# Antibody mutations at a mixed-charge surface of YbgC

The acyl-CoA thioester hydrolase YbgC of *Shigella flexneri* presents a β-sheet surface on which acidic and basic side chains lie close together among small hydrophobic patches. An antibody must offset the cost of stripping water from these charges, yet a side chain that attracts one may repel its neighbor. All structures and binding changes described here came from computational prediction, not from laboratory measurement.

Target sequence: MNTTLFRWPVRVYYEDTDAGGVVYHASYVAFYERARTEMLRHHHFSQQALMAERVAFVVRKMTVEYYAPARLDDMLEIQTEITSMRGTSLVFTQRIVNAENTLLNEAEVLVVCVDPLKMKPRALPKSIVAEFKQ

Starting antibody Fv: VH: EVQLVQSGAEVKKPGASVKVSCKASGYRVQFDRIHWVRQAPGQGLEWIGGIILNNGVAVYRRKFQGRVTMTADTSTSTVYMELSSLRSEDTAVYYCARARFRSHLDVWGQGTLVTVSS VL: DVQVTQSPSSLSASVGDRVTITCRSSQSVDSLDINNTLSWYLHKPGKAPQLLIYEIDERYSGVPDRFSGSGSGTDFTLTISSLQPEDFATYYCMQRLGTRITFGQGTKVEIK

Here is the predicted structure of the unmutated complex.
């Protein structure tokens, strides 16, 4: 499955780092979440509007590979693609590269579409399937 | 669009080393894993290991740990697999293959025959 | 390491036959487990392997619809609904767990 790559810039701030001046491992997870949110927004799917229609995405599983550290004041590019769709779930494949085009981090993220009032799986909205299925 | 082109056939004696190259071309292949898979005569496919072209990070099958080294040259978009202390049972066709998204092997090189004989 | 066992090791069939090949993994594959996937490959002598099915049941681009995959847990099946002359080959299942790959031993499909 080939999909359109979404790119999102993130500057590393002091708050993102540990005492050693490198990005704390959990901060990468937050960077990935921001990028997924902005990818959906770019395609005209705001999380708030989806929630009003009883559609929410929750992370079921995430795998992260840490290859090299990002550092304070780095300008990162968070790359995001949807690489699989099933009836109730999406898989995002994400990467973080620095200004030198070096791959620092990568992740696969399984999200499940849920009814936020019941917190039960539901089918992916047809509009989302139509927008991202190729 | 993505293509993998391997170096030519090699004949080696037991105890020697062989270094096979795999040149990758195409869209964003630098972030993909390039895996090495071999098939000895009369045998099935056997995974050796894989490497990311961009950063040179490699994983090896335990059976080959200590005998195999994979390296990457980003300037030429080429990965290398070097197998040392060759034995006759290392005679095989060696394939490189691309995995996008750490999943399935969708693009394969043409194969490189390595023959180990005295 | 994950162990992957195919059955049968070989079979003989005629053009038009329905062919079923099974693959058993030592570690369960769940369709919601992104770290653990299963795929099927076709291999003919003198040619590189070709991807047929990925993610258990997804047909790769350009693969005829007579090929289908199914299964769950530890048991998986490749089905060729009506065997064609070009389908005589060796078939492999492959499991990926994380960054590591394991192939089944192969199933040779021969002309009867």
């Amino acid at each position: 499955m080939n999909t359109t790559l979404f790119r999102w810039p993130v500057r590393v701030y002091y708050e993102d780092t540990d005492a050693g001046g490198v990005v704390y491992h959990a901060s990468y997870v937050a960077f990935y979440e921001r990028a997924r949110t902005e990818m959906l927004r770019h395609h005209h799917f705001s999380q708030q509007a989806l929630m009003a229609e009883r559609v929410a995405f929750v992370v079921r599983k995430m795998t992260v590979e840490y290859y090299a550290p990002a550092r304070l004041d780095d300008m990162l590019e968070i790359q995001t693609e949807i690489t699989s769709m099933r009836g109730t779930s999406l898989v995002f494949t994400q990467r973080i590269v620095n200004a030198e085009n070096t791959l620092l981090n990568e992740a696969e993220v399984l999200v499940v579409c849920v009814d936020p009032l019941k917190m039960k799986p539901r089918a992916l909205p047809k509009s989302i399937v139509a927008e991202f299925k190729q | 669009e993505v293509q993998l082109v391997q170096s030519g056939a090699e004949v080696k004696k037991p105890g020697a080393s062989v270094k096979v190259s795999c040149k990758a071309s195409g869209y964003r292949v630098q972030f993909d894993r390039i895996h090495w898979v071999r098939q000895a005569p009369g045998q099935g496919l056997e995974w050796i290991g894989g490497i990311i072209l961009n950063n040179g990070v490699a994983v090896y099958r335990r059976k080959f740990q200590g005998r195999v080294t994979m390296t990457a040259d980003t300037s030429t978009s080429t990965v290398y697999m070097e197998l040392s202390s060759l034995r006759s049972e290392d005679t095989a066709v060696y394939y490189c293959a691309r995995a996008r998204f750490r999943s399935h092997l969708d693009v394969w090189g043409q194969g490189t025959l390595v023959t180990v004989s005295s | 390491d994950v162990q992957v066992t195919q059955s049968p090791s070989s079979l003989s069939a005629s053009v038009g036959d329905r062919v079923t090949i099974t693959c058993r993994s030592s570690q369960s594959v769940d369709s919601l487990d992104i770290n653990n996937t299963l795929s099927w490959y076709l291999h003919k002598p003198g040619k590189a392997p070709q991807l047929l099915i990925y993610e258990i049941d997804e047909r790769y681009s350009g693969v005829p619809d007579r090929f289908s995959g199914s299964g769950s847990g530890t048991d998986f099946t490749l089905t060729i609904s009506s065997l064609q002359p070009e389908d005589f080959a060796t078939y492999y299942c492959m499991q990926r767990l994380g960054t590591r790959i394991t192939f089944g031993q192969g199933t040779k499909v021969e002309i009867k």

Numbering is sequential along each chain. Antibody residues are marked heavy or light, and unmarked residues belong to the target. Each design was built on and compared with the reference, the best design up to that point.

## Heavy CDR1 and CDR3 around Glu81 and Arg95

The first design combined heavy F101D in CDR3 with light Y54L in the framework. Heavy Phe101 had rested on Thr93, while light Tyr54 grazed Met1. Predicted binding was slightly reduced. Heavy Asp101 formed a salt bridge with Arg95 but lay near Glu81, where repulsion may have offset the gain. Heavy Arg33 also lost its bonds to Tyr67 and Glu106.

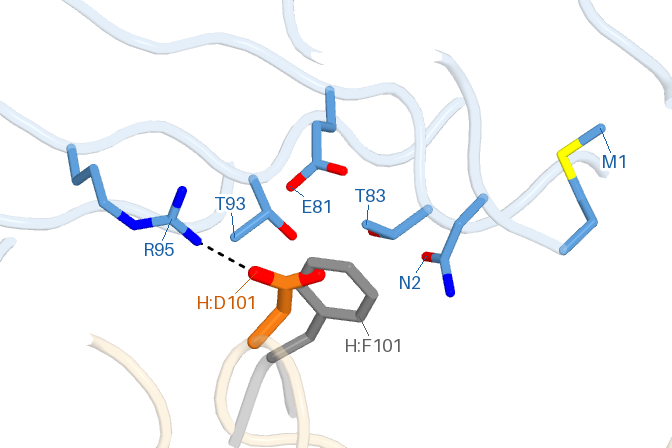
Heavy F101D is shown with Glu81, Thr93 and Arg95 (old side chain gray, new side chain orange, target residues blue). Each close-up shows one of several predicted models, with close polar atoms joined by dashes; only those that persist from model to model count as bonds in the text.

Heavy R28E/R100E reversed the CDR1 and CDR3 charges that paired with Glu81, and light L32G removed a CDR1 side chain lying against Leu110. The predicted effect was negative. Heavy Glu28 found new partners in Arg7 and Arg95, but heavy Glu100 faced the like charge of Glu81, a plausible source of the penalty.

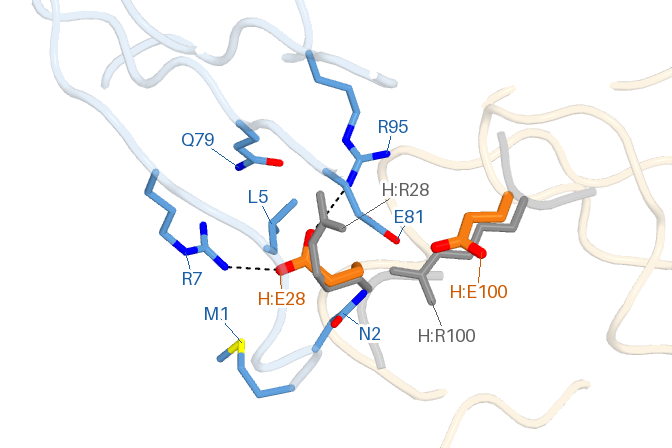
Heavy R28E/R100E is shown with Leu5, Arg7, Glu81 and Arg95.

Heavy D32Q neutralized the CDR1 partner of Arg95, alongside light T99N at a CDR3 position without stable contact. This pair was expected to reduce affinity. Heavy Gln32 made no lasting contact, light Asn99 only brushed Glu65, and heavy CDR3 lost its hold on Glu81 and Thr93. The cost may therefore have extended beyond the missing Arg95 salt bridge.

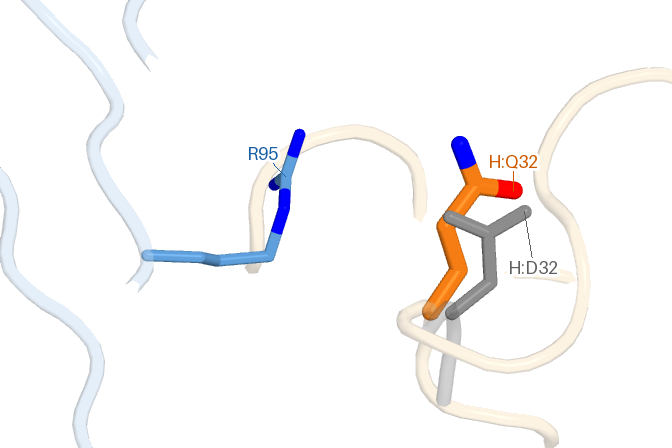
Heavy D32Q is shown beside Arg95.

Heavy Q30E/R100K/S103R came next. Heavy Gln30 in CDR1 had scarcely reached Asn101, while in CDR3 heavy Arg100 bonded to Asn2 and Glu81 and heavy Ser103 had no stable partner. Predicted binding was improved, and this design replaced the starting antibody as the reference. Heavy Glu30 hydrogen-bonded to Asn101, heavy Lys100 preserved the arginine's contacts, and heavy Arg103 lay against Thr83 and bonded to its backbone. Adding polar contacts while keeping Glu81 paired probably helped, although no mutation was tested alone.

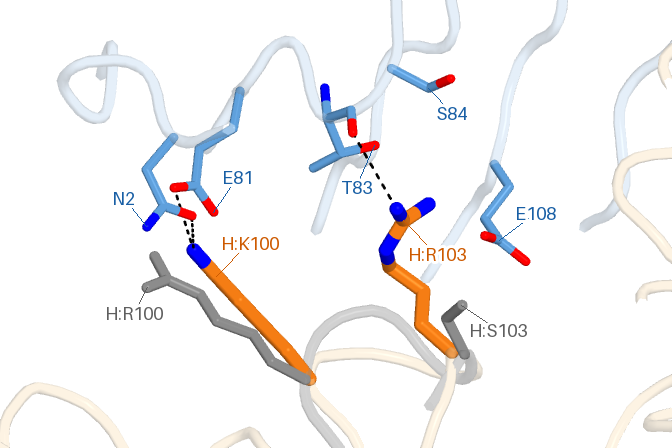
Heavy R100K/S103R is shown with Asn2, Glu81 and Thr83.

## Light CDR1 near Lys61, Arg86 and Leu110

Light S31L/N35D replaced a serine lacking stable contact and an asparagine that rested on Thr63. The predicted effect was slightly positive, and both mutations were carried forward. Light Leu31 leaned on Arg86, whose long side chain offers nonpolar surface, while light Asp35 stayed against Thr63. The added packing, or an acid near Lys61, could account for the gain.

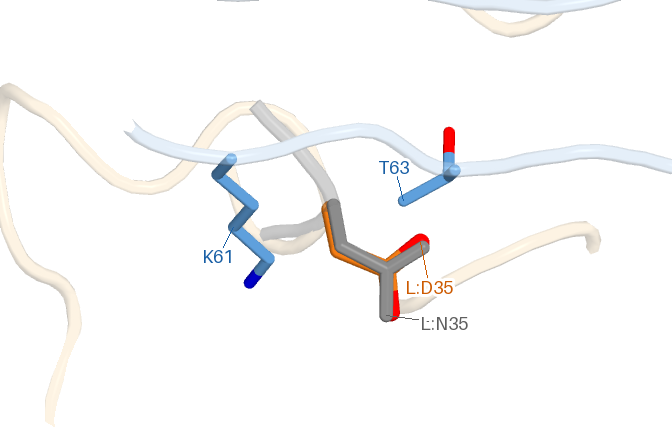
Light N35D is shown with Lys61 and Thr63.

Light L32G/G98N removed the leucine that contacted Leu110 and added a side chain at a noncontacting CDR3 position. The combination was predicted to boost binding and became the reference. Neither new residue engaged the target appreciably, but light Asp35 gained a salt bridge with Lys61 and a hydrogen bond to Thr63. Glycine may have let the loop settle more favorably, although its contribution was not isolated. Heavy Asp32 lost its bridge to Arg95, suggesting that this pairing was dispensable here.

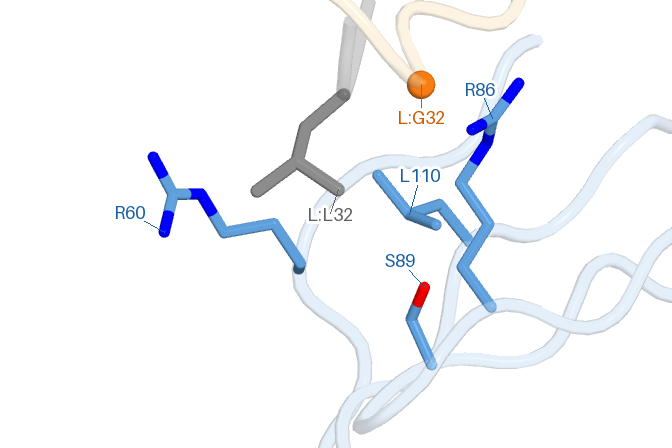
Light L32G is shown with Arg60, Arg86 and Leu110.

Light L31E/G32W changed the leucine on Arg86 and the glycine that skimmed Arg86 and Leu110. A slight reduction in affinity was expected. Light Trp32 spread across Arg60, Leu110 and Val112, but light Glu31 gave up the Arg86 packing, and light Asp35 lay near Glu108. Lost packing and charge repulsion may have outweighed the larger aromatic contact.

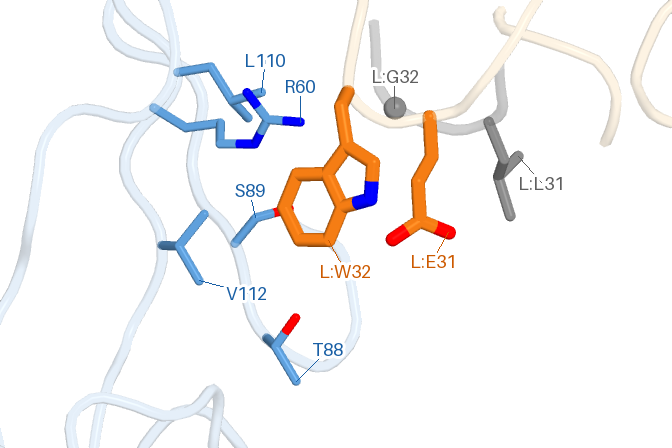
Light L31E/G32W is shown with Arg60, Leu110 and Val112, with the old binder laid onto the new pose.

Light G32D altered the same glycine, together with heavy Y27W at a CDR1 tyrosine that grazed Leu5 and Arg7. Predicted binding was essentially unchanged, so the reference was retained. Light Asp32 formed a salt bridge with Arg60, and heavy Trp27 remained peripheral. The new ion pair may have repaid little more than its desolvation cost.

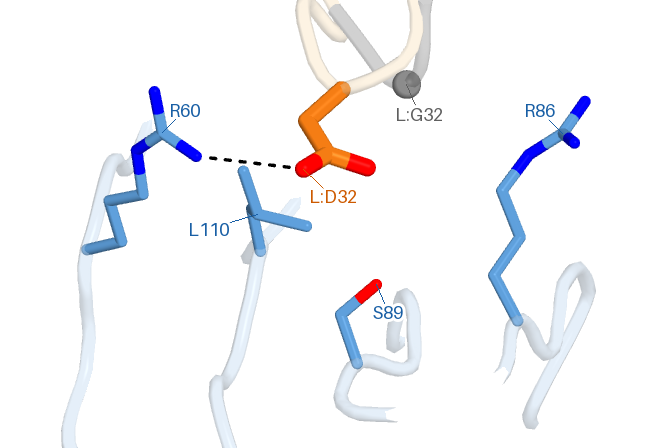
Light G32D is shown with Arg60, Arg86 and Leu110.

## The central strands and their flanking loops

Heavy F101Q/R102N replaced a CDR3 ring lying across Thr93, Gln94, Arg95 and Glu106, and an arginine that contacted Thr63 and paired with Glu108. The predicted effect was about neutral, and the mutations were not kept. Heavy Gln101 hydrogen-bonded to Glu81, heavy Asn102 bonded to Glu106, and heavy Asp32 regained Arg95. These polar contacts apparently compensated for those surrendered.

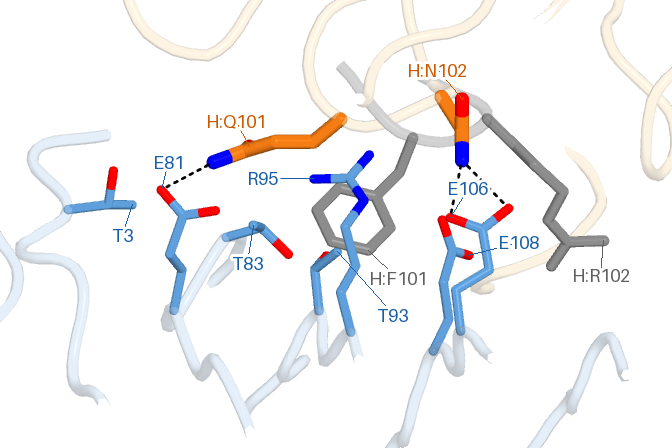
Heavy F101Q/R102N is shown with Glu81, Thr93, Glu106 and Glu108.

Heavy Y27M/R103D changed the peripheral tyrosine and the arginine on Thr83, while light E58Y removed a CDR2 salt bridge to Arg86. Expected affinity stayed about the same, leaving the reference in place. Neither new heavy residue held a contact, but light Tyr58 lay against Arg86 and bonded to the Met85 backbone. Together with restored heavy CDR1 salt bridges, this may have balanced the losses.

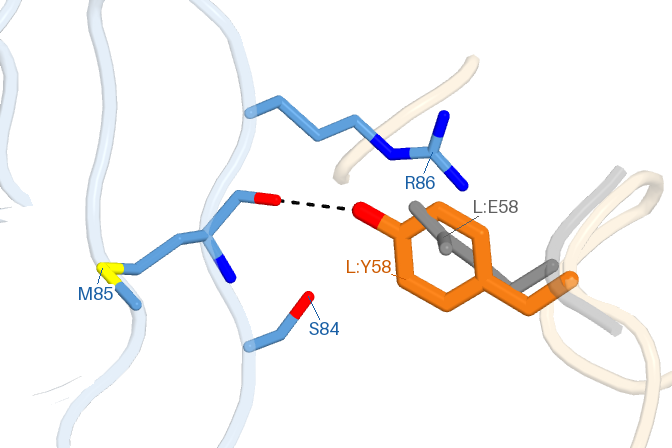
Light E58Y is shown with Ser84, Met85 and Arg86.

Heavy N55Y enlarged a CDR2 residue that brushed Tyr67 and Leu103. It accompanied light D33E/I34V in CDR1, where the aspartate paired with Lys61 and the isoleucine nestled among Lys61, Val91 and Glu108. Predicted binding was greatly reduced. The complex could not be modelled reliably, so contacts offered no explanation. The light mutations preserved chemistry but changed side-chain length, which might matter in a close fit; the bulky tyrosine could equally have been responsible.

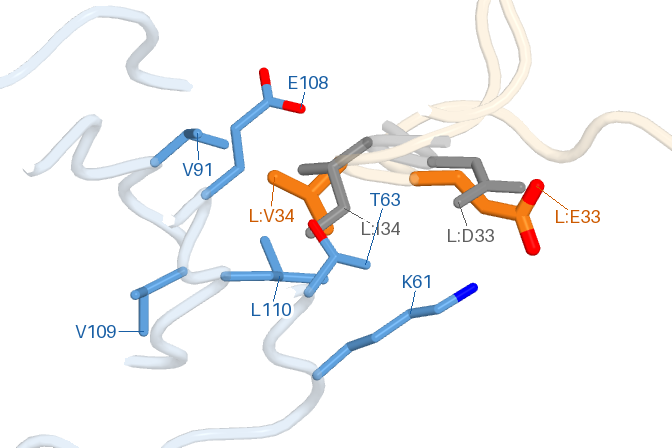
Light D33E/I34V is shown with Lys61, Val91 and Glu108.

Heavy R102H/R103S removed the CDR3 arginines that engaged Thr63, Glu108 and Thr83. Little change in binding was predicted, and the design was not adopted. Heavy His102 packed against and hydrogen-bonded to Glu106, which heavy Arg33 released, while heavy Ser103 had no steady partner. Neither CDR3 arginine seemed essential when other contacts could rearrange.

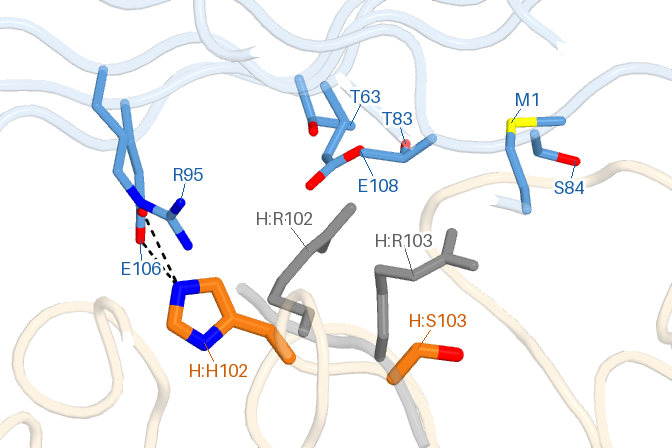
Heavy R102H/R103S is shown with Thr63, Thr83, Glu106 and Glu108.

Heavy N54Y/F101L was combined with light L31D. Heavy Asn54 in CDR2 had bonded to the backbone of Asn101 and Leu103, heavy Phe101 covered the Thr93 region, and light Leu31 leaned on Arg86. The mutations were predicted to diminish binding sharply, and no dependable pose emerged to show why. Because heavy position 101 had tolerated glutamine, loss of the asparagine's backbone bonds was a reasonable suspect, though neither accompanying mutation could be excluded.

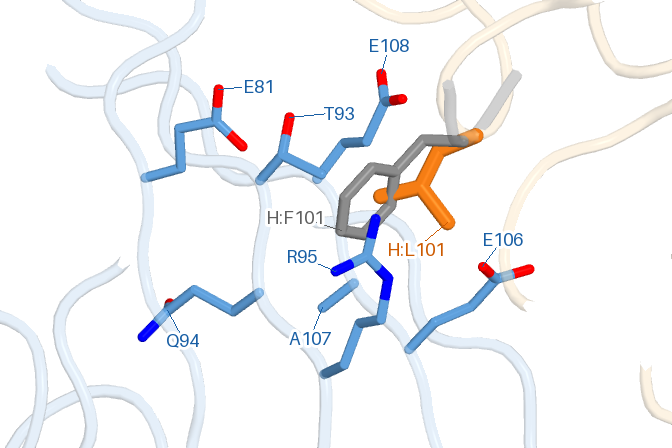
Heavy F101L is shown with Thr93, Gln94, Arg95 and Glu106.

Heavy F31M/R33K altered a CDR1 phenylalanine seated on Arg95, Val97 and Leu103 and an arginine bonded to Tyr67 and Glu106. Predicted binding was reduced. Heavy Met31 covered the same patch, whereas heavy Lys33 held neither partner. Lysine probably lacked the reach and bonding geometry of arginine, although losing the aromatic ring may also have contributed.

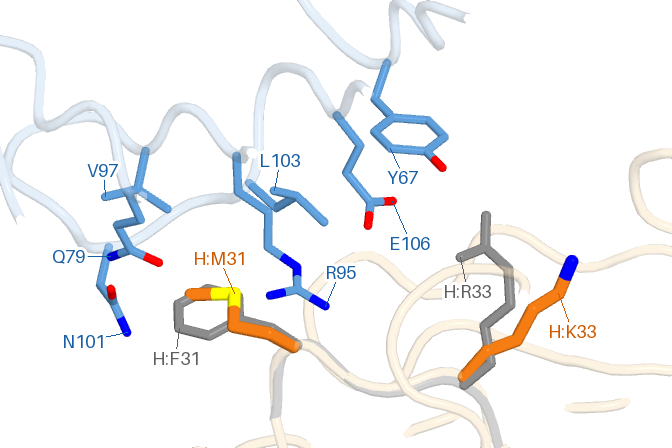
Heavy F31M/R33K is shown with Tyr67, Arg95, Val97, Leu103 and Glu106.

## The whole interface

The best design carried heavy Q30E/R100K/S103R and light S31L/L32G/N35D/G98N. Its predicted binding was greatly improved over the starting antibody, and its interface was modelled with confidence.

Final sequence: VH: EVQLVQSGAEVKKPGASVKVSCKASGYRVEFDRIHWVRQAPGQGLEWIGGIILNNGVAVYRRKFQGRVTMTADTSTSTVYMELSSLRSEDTAVYYCARAKFRRHLDVWGQGTLVTVSS VL: DVQVTQSPSSLSASVGDRVTITCRSSQSVDLGDIDNTLSWYLHKPGKAPQLLIYEIDERYSGVPDRFSGSGSGTDFTLTISSLQPEDFATYYCMQRLNTRITFGQGTKVEIK

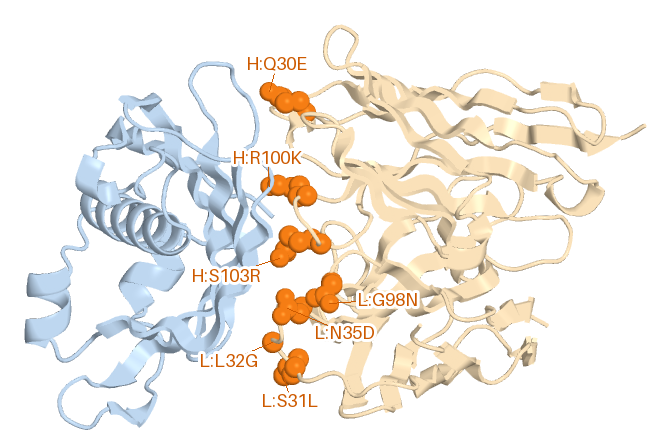
The final complex is shown with the target pale blue, the binder pale orange and side chains that differ from the start as orange spheres.

The predictions favored charges matched locally to the target: a base at heavy 100 for Glu81, arginine at heavy 33 for Tyr67 and Glu106, and acids at light 33 and 35 for Lys61. Acidic light CDR2 residues met Arg86, and heavy Glu30 and heavy Asn54 bonded to the Asn101 loop. Nonpolar packing came from heavy Phe31, light Leu31 and light Ile34, with glycine sufficient at light 32. Heavy 101 to 103 accepted several polar alternatives.

The predictions argued against acids near Glu81 and against combinations that removed heavy Asp32 or heavy Arg33 or put an acid at light 31. The largest predicted losses came from designs with tyrosine at heavy 54 or 55, the latter alongside resized light 33 and 34. Because mutations were always tested in groups, these position-specific preferences remain inferences.